Minibinder design against a heavy-metal-associated domain-containing protein from Arenibacter

Target sequence: MWAVAKIQHLKTDADRLKIIRNLNRILDIRVVDVDVLEGKLFFRYKNSFAFEQAKRELYRIGYPMITYTRSGEPNESTDQSYWT

Starting binder sequence: SYTEEEQKYLDGFGGMSAEDFKDFAKQAIRQNDPELYRYLARKAREVARNYPRLGRRYYRRLSEALRRARSPRARRIIRRLMRIIRETLAAN

Predicted starting complex, target first:
Amino acid sequence: MWAVAKIQHLKTDADRLKIIRNLNRILDIRVVDVDVLEGKLFFRYKNSFAFEQAKRELYRIGYPMITYTRSGEPNESTDQSYWT
Amino acid sequence: SYTEEEQKYLDGFGGMSAEDFKDFAKQAIRQNDPELYRYLARKAREVARNYPRLGRRYYRRLSEALRRARSPRARRIIRRLMRIIRETLAAN
Repeated sequence: MWAVAKIQHLKTDADRLKIIRNLNRILDIRVVDVDVLEGKLFFRYKNSFAFEQAKRELYRIGYPMITYTRSGEPNESTDQSYWT
Repeated sequence: SYTEEEQKYLDGFGGMSAEDFKDFAKQAIRQNDPELYRYLARKAREVARNYPRLGRRYYRRLSEALRRARSPRARRIIRRLMRIIRETLAAN
């Protein structure tokens, strides 16, 4: 499963590095990218518990998720060939 | 298989496989997310310029998605990303 999130206060490379360092500590999270230009975080997560851990950690370190989009349930993401 | 340089890119932060790129493109379309689209456009140029073989893999995944896309808007966005890759590869 993967997510893309709009992150508050993500403006500099130092913000990017802090986010990467802190999220790397979460077992079932893989950071794909952190984009300063659009304020977006890209990550994979194994389950909903890991997603909530990432959300809480980001809040704790001062970079809360404003909005986010996730892949659907694991079954939905594999069966969806329809593009809107 | 990947070259050593391609594998190093894919293993690093910011490394994005063709499958990851396709999944994020699908989401940019589904959610009508222009910020995500702009990120993917920049990623596509960067990859096609620096890793042409991976850029061609991105193009192939988008071509497959285009064959399944139903809406005119989805097809336009996929074609735009495909055009970015093609033009960047041609400029190499």

Every structure and outcome described here came from computational prediction, and none was measured in the lab.

The first candidate carried R42Y in helix 3 of the binder, and computed binding went down sharply. Arg42 had formed a salt bridge with the target's Asp35 and rested against its Leu37. With tyrosine the binder could not be placed reliably, perhaps because a neutral ring cannot supply the charge that suits Asp35. The starting design remained the template for further mutations.

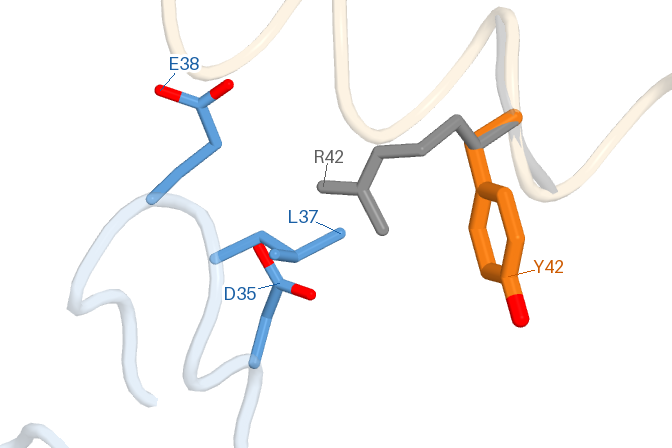
R42Y laid onto the earlier pose near target Asp35, Leu37 and Glu38, with the old side chain gray, the new one orange and target residues blue. Each close-up shows one of several predicted models, with close polar atoms joined by dashes; the text goes by what most predictions agree on, which may be fewer bonds.

F24Y, in helix 2, made the modelled interaction much stronger. Phe24 had lain against the target's Trp2 and Phe42. In a shifted pose, tyrosine kept those contacts, reached Ala3 and Val32, and hydrogen-bonded to the backbone of target Ala3 and Phe43. The added hydroxyl probably anchored the ring to polar backbone atoms within an otherwise hydrophobic site. Binder Gln27 also gained a hydrogen bond to Trp2, and this candidate became the template.

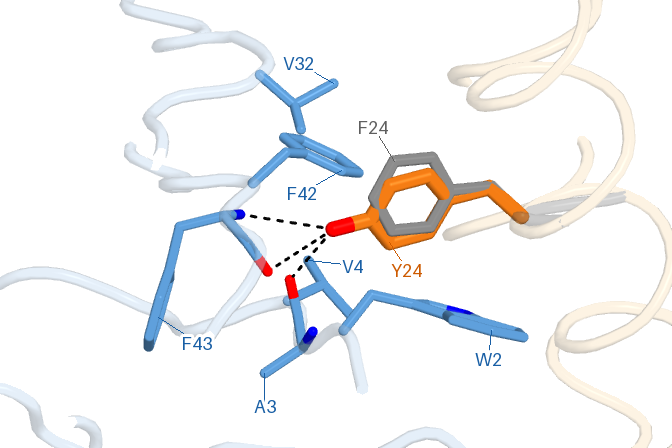
F24Y among target Trp2, Ala3, Val32, Phe42 and Phe43, with the old binder laid onto the new pose.

M16W together with Y24F scored far below the template in predicted binding. In a binder loop, Trp16 kept methionine's contact with target Val32, added Asp33 and Phe42, and hydrogen-bonded to Asp33. The pose moved, however, and Phe24 lacked tyrosine's backbone hydrogen bonds. Their loss was the likelier cause, though the tryptophan was not tested alone.

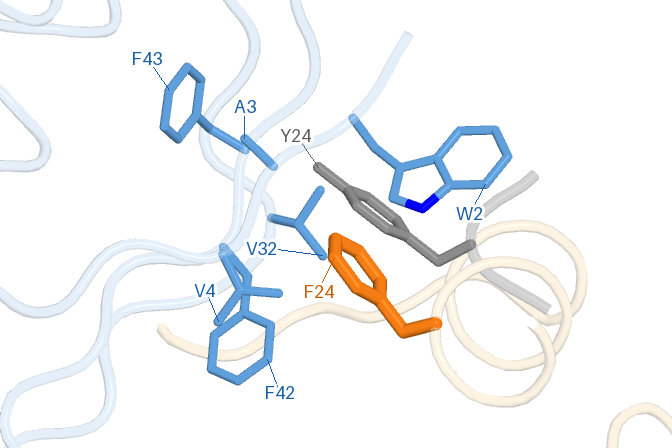
Y24F beside target Trp2, Ala3, Val4, Val32, Phe42 and Phe43.

R42M was predicted to impair binding. In the template, Arg42 paired with both Asp35 and Glu38 of the target and touched Leu37, whereas methionine held no lasting contact. As with tyrosine, the result suggested that this acidic patch needed a positive charge more than a hydrophobic side chain.

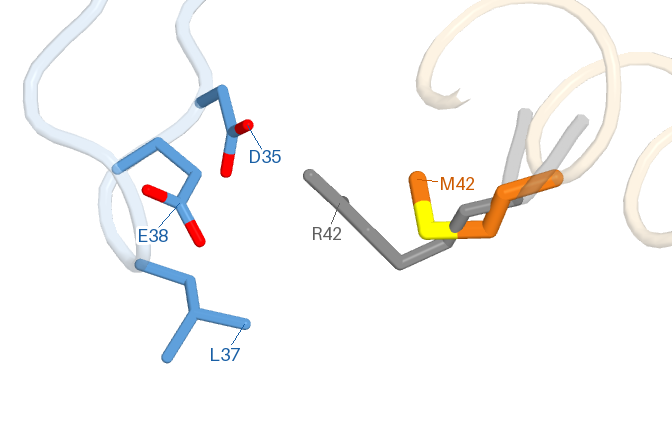
R42M near target Asp35, Leu37 and Glu38.

With F13E in helix 1 and A65L in helix 4, computed binding went up. Glu13 kept phenylalanine's backbone hydrogen bond to target Arg16 and added contact with Ile20. Ala65 had made no steady contact, but the longer leucine reached target Trp83, a suitable partner for a nonpolar side chain. Either mutation could have been responsible, and both were carried into the new template.

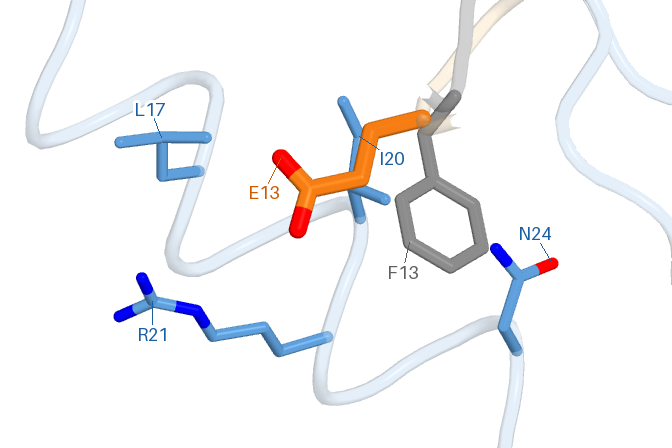
F13E beside target Leu17, Ile20, Arg21 and Asn24.

Combining E19Y and Y24S in helix 2 left the modelled interaction far weaker, with no dependable binding pose. Glu19 had only grazed target Arg44, while Tyr24 had been central. Serine retains a hydroxyl but has neither the ring nor the reach of tyrosine, which made Y24S the more plausible cause.

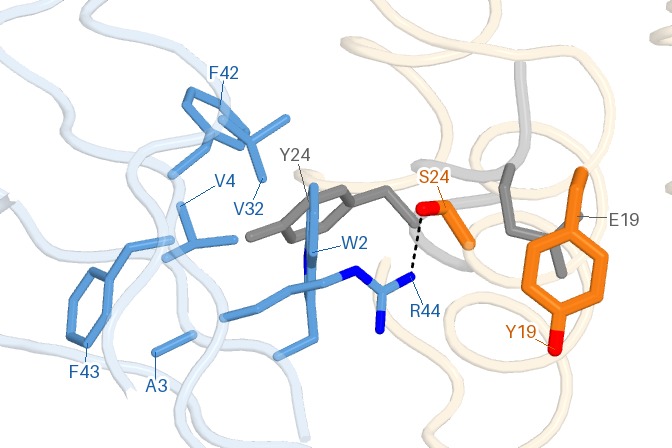
Y24S and E19Y with target Trp2, Ala3, Val32, Phe42, Phe43 and Arg44.

The next candidate, E35R in helix 3, was predicted to impair binding severely. Glu35 had formed a salt bridge with target Lys40, and after the mutation the prediction settled on no clear arrangement. Reversing the charge presumably turned an attraction into a repulsion.

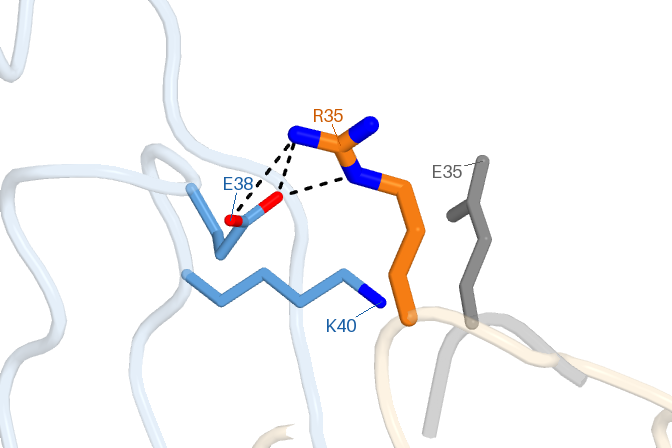
E35R near target Glu38 and Lys40.

D23Q, in helix 2, left computed binding about level. Glutamine stayed against target Trp2 but gave up aspartate's salt bridge with Arg44. Meanwhile binder Asp20 gained a hydrogen bond to Trp2 and Gln27 lost one. That salt bridge therefore seemed dispensable, at least with glutamine in place. The template was kept.

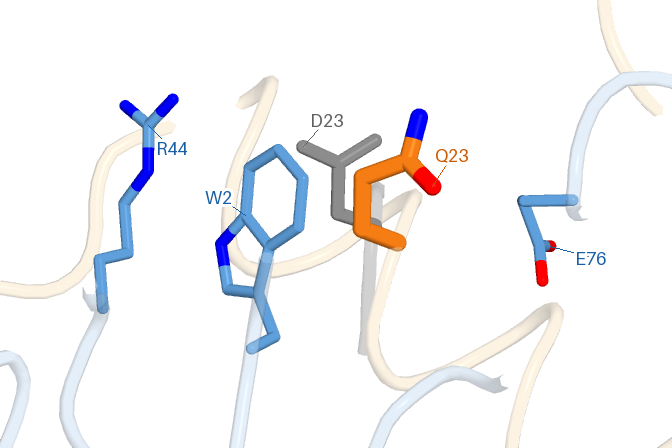
D23Q with target Trp2, Arg44 and Glu76.

The pair E13K and G14L, in helix 1, made little difference to predicted binding and was not adopted. Glu13 had contacted target Arg16 and Ile20, and Gly14 had brushed the surface around Val32. Neither replacement kept a steady contact, suggesting that this end of helix 1 contributed little.

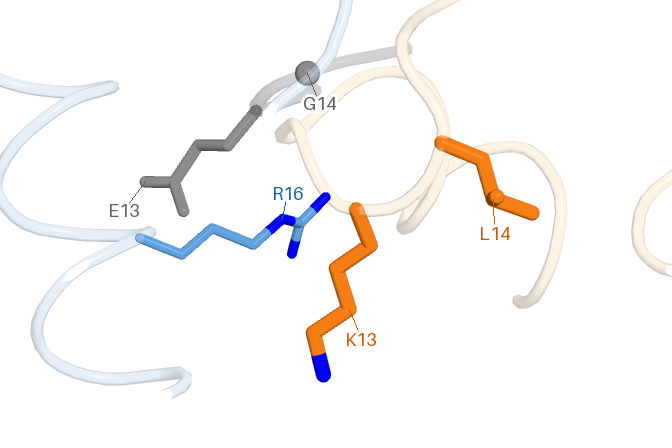
G14L and E13K near target Arg16, with the old binder laid onto the new pose.

Computed binding went down steeply when D20Y was combined with Y24F, both in helix 2. Asp20 had formed salt bridges with target Arg30 and Arg44, which Tyr20 exchanged for uncharged contacts with Trp2 and Arg44. Phe24 again lacked the hydrogen bonds to the target backbone, and binder Asp23 lost its bridge to Arg44. With so much polar pairing gone at once, the mutations' separate costs could not be told apart.

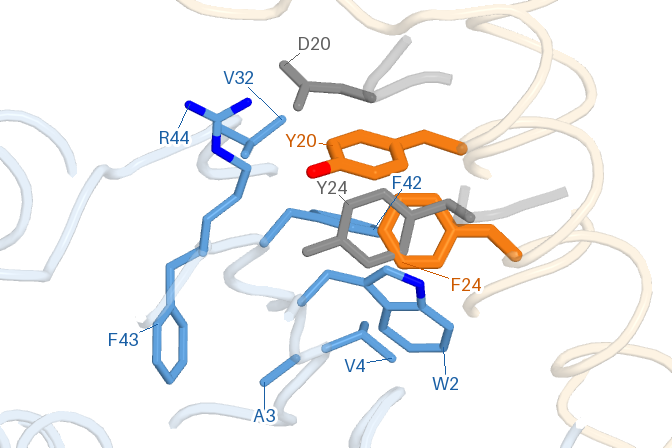
Y24F and D20Y with target Trp2, Ala3, Phe42, Phe43 and Arg44.

A candidate with E13Q and D23L scored below the template in predicted binding. Gln13 retained the backbone hydrogen bond to target Arg16 but left Ile20. Leu23 stayed against Trp2 without the Arg44 salt bridge, and binder Gln27 lost its hydrogen bonds to Trp2 and Thr69. Since position 13 had tolerated lysine, leucine looked the more likely source of the decline.

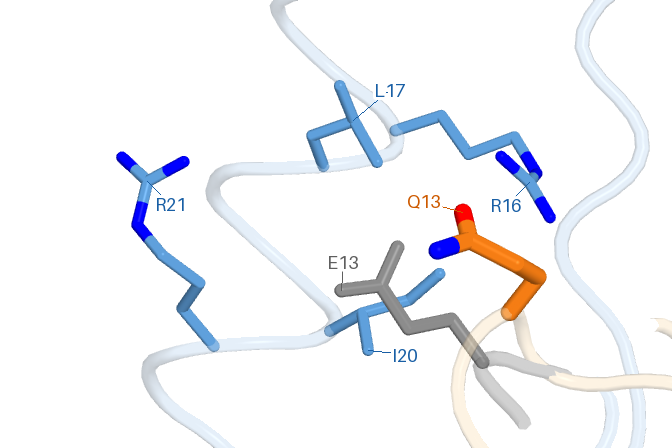
E13Q beside target Arg16, Leu17, Ile20 and Arg21.

E13D with Y39W greatly weakened the modelled interaction, and no trustworthy pose emerged. Tyr39, in helix 3, had hydrogen-bonded to target Asp33 while lying against Asp35 and Phe42. Tryptophan is bulkier and lacks the hydroxyl, so it may have fitted poorly there, although a contribution from shortening Glu13 could not be excluded.

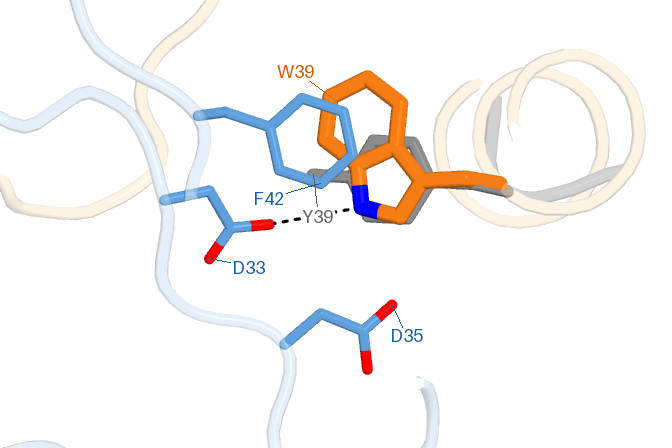
Y39W with target Asp33, Asp35 and Phe42.

D20S and R70K together were predicted to impair binding heavily. The binder no longer took up a well-defined position. Serine could not replace Asp20's salt bridges with target Arg30 and Arg44, while lysine kept the charge of the loop residue Arg70 but not its flat guanidinium group, which suits a neighbor like target Trp83. The lost negative charge seemed the larger change, but neither mutation was isolated.

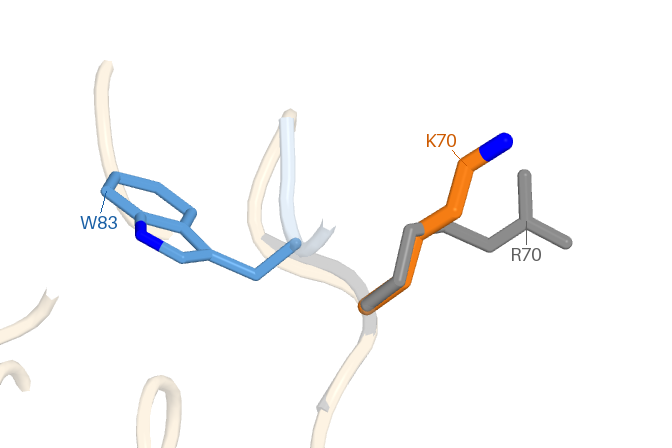
R70K near target Trp83, with the variant laid onto the earlier pose.

For Y24G alone, computed binding went down by a wide margin. Glycine made only glancing contact with target Trp2, leaving none of tyrosine's other packing or its hydrogen bonds. The pose shifted, and binder Met16 moved from Val32 to Trp2. This supported Tyr24 as an anchor, though glycine may also have loosened helix 2.

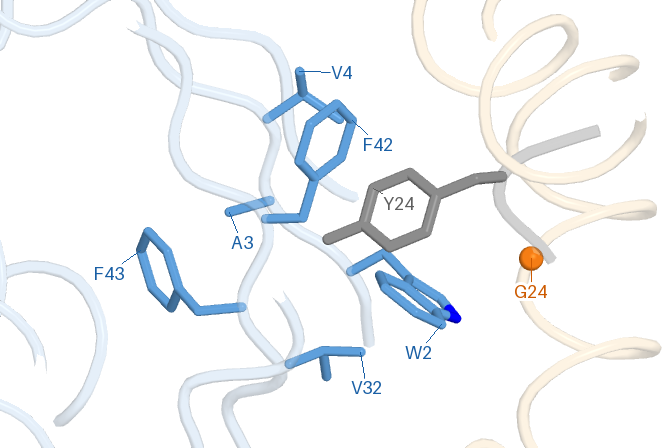
Y24G with target Trp2, Ala3, Val4, Val32, Phe42 and Phe43.

The modelled interaction became much weaker with R30Q and Q31L, late in helix 2. Binder Arg30 and Gln31 had hydrogen-bonded to the backbone of target Ser71 and Arg70, respectively. Gln30 found no stable partner, and Leu31, whose side chain cannot hydrogen-bond, only skimmed Thr69. Binder Gln27 lost its bond to Thr69 too, so this stretch appeared to depend on polar contacts.

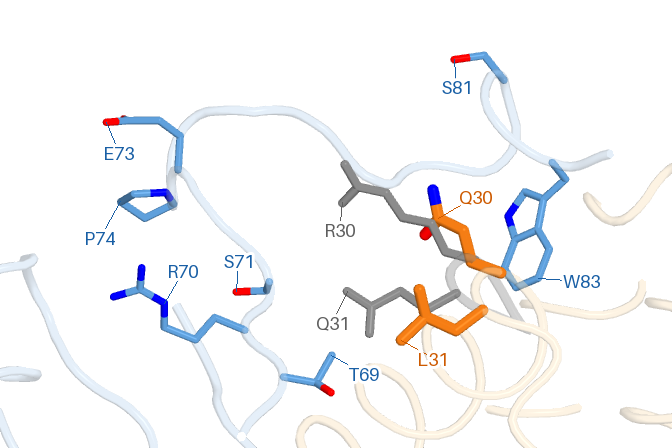
R30Q and Q31L near target Thr69, Arg70, Ser71 and Glu73.

D23V lowered computed binding. Valine touched target Trp2 and Arg44 but could not form aspartate's salt bridge. As with leucine at this position, binder Gln27 lost its hydrogen bonds to both Trp2 and Thr69, and Gly15 also lost a backbone bond to target Val32. Because glutamine had been tolerated, the trouble was probably a nonpolar side chain unsettling its neighbors more than the missing charge.

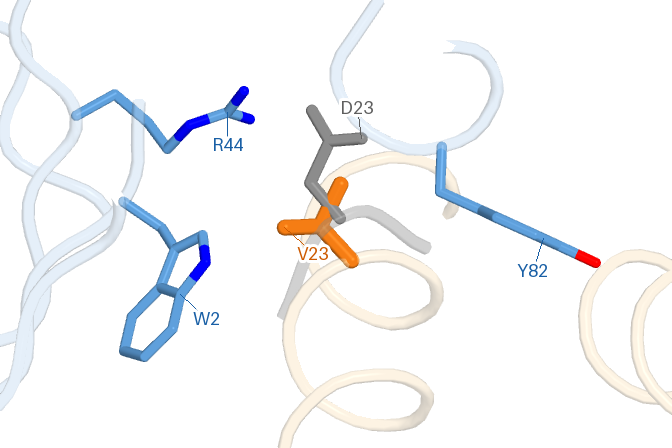
D23V with target Trp2, Arg44 and Tyr82.

D23S plus E35L scored well below the template in predicted binding and yielded no reliable complex. The pair removed the acidic partners of target Arg44 and Lys40. Given the earlier results for D23Q and E35R, losing Glu35 was probably the more costly, though serine at position 23 was never tried alone.

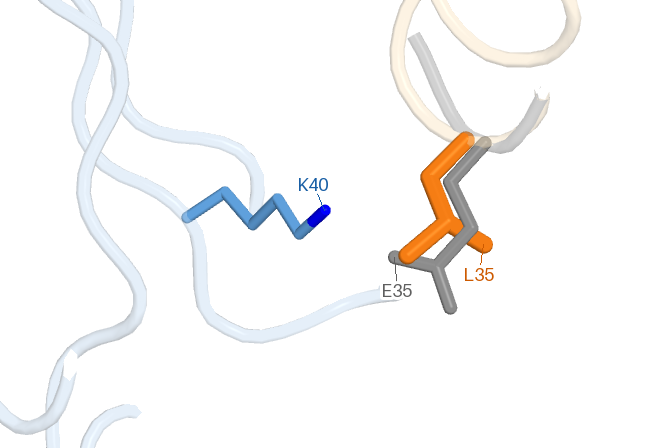
E35L near target Lys40, with the variant laid onto the earlier pose.

R30E, together with the loop mutation A69R, was predicted to improve binding. Arg30's hydrogen bond to target Ser71 and Ala69's contact with Trp83 both disappeared, and neither new side chain held a steady contact. Instead the pose shifted: binder Gln31 engaged target Glu73 and Asn75, and Asn32 bonded to the backbone of Thr78, while Lys26, Ile29 and Leu65 left Trp83. The gain was apparently indirect, and the contacts did not reveal which mutation drove it. It also hinted that Q31L had been the costly half of the earlier pair with R30Q. This candidate became the template.

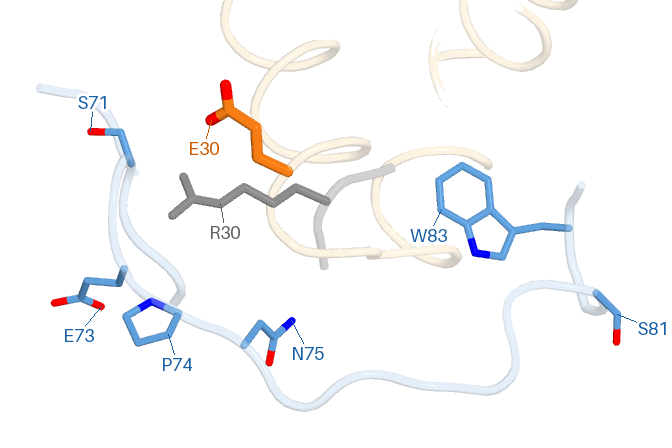
R30E near target Ser71, Glu73, Pro74, Asn75, Ser81 and Trp83.

With D23E and P34R, the modelled interaction got weaker. Arg34, in helix 3, touched target Trp83 as proline had. Glu23 stayed against Trp2 but made no salt bridge with Arg44 despite keeping its charge. Binder Asp20 also lost its bridge to Arg44, and Asn32 its bond to Thr78. Leaving Arg44 without either partner may explain the drop, though the two mutations were not separated.

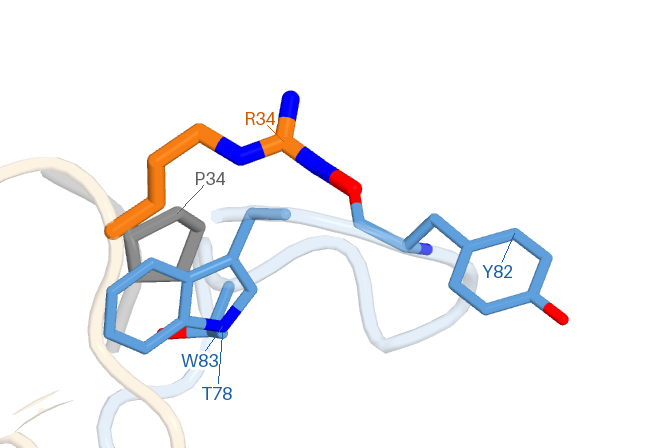
P34R with target Thr78, Tyr82 and Trp83.

The best design was thus the template carrying F13E, F24Y, R30E, A65L and A69R. It had a confidently predicted interface and far stronger computed binding than the starting design.

Final binder sequence: SYTEEEQKYLDGEGGMSAEDFKDYAKQAIEQNDPELYRYLARKAREVARNYPRLGRRYYRRLSELLRRRRSPRARRIIRRLMRIIRETLAAN

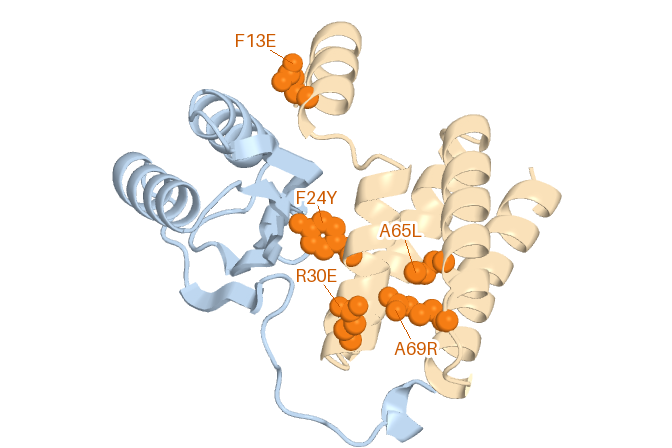
The final complex, with the target pale blue, the binder pale orange and side chains that differ from the start shown as orange spheres.

Above all, the predictions favored tyrosine at binder position 24, with its ring among target Trp2, Val32 and Phe42 and its hydroxyl available to the backbone of Ala3 and Phe43. Around it they favored complementary charges: Asp20 for target Arg30 and Arg44, Glu35 for Lys40, and Arg42 for Asp35. Tyr39 and Lys43 both engaged target Asp33, although Lys43 was never varied. Position 23 did best with aspartate or glutamine, and the polar Gln27, Gln31 and Asn32 supplied hydrogen bonds to target Trp2 and the stretch from Thr69 to Thr78. Target Trp83 changed partners with the pose, ending against binder Pro34, Tyr37, Arg73 and Ile77, while positions 13 and 14 appeared permissive.

The predictions disfavored removing the ring or hydroxyl at position 24, reversing the charge at 35, and placing uncharged side chains at 42 or aliphatic ones at 23. On less direct evidence from paired mutations, they also argued against neutralizing Asp20 or Glu35, replacing Gln31 with leucine, or enlarging Tyr39 to tryptophan.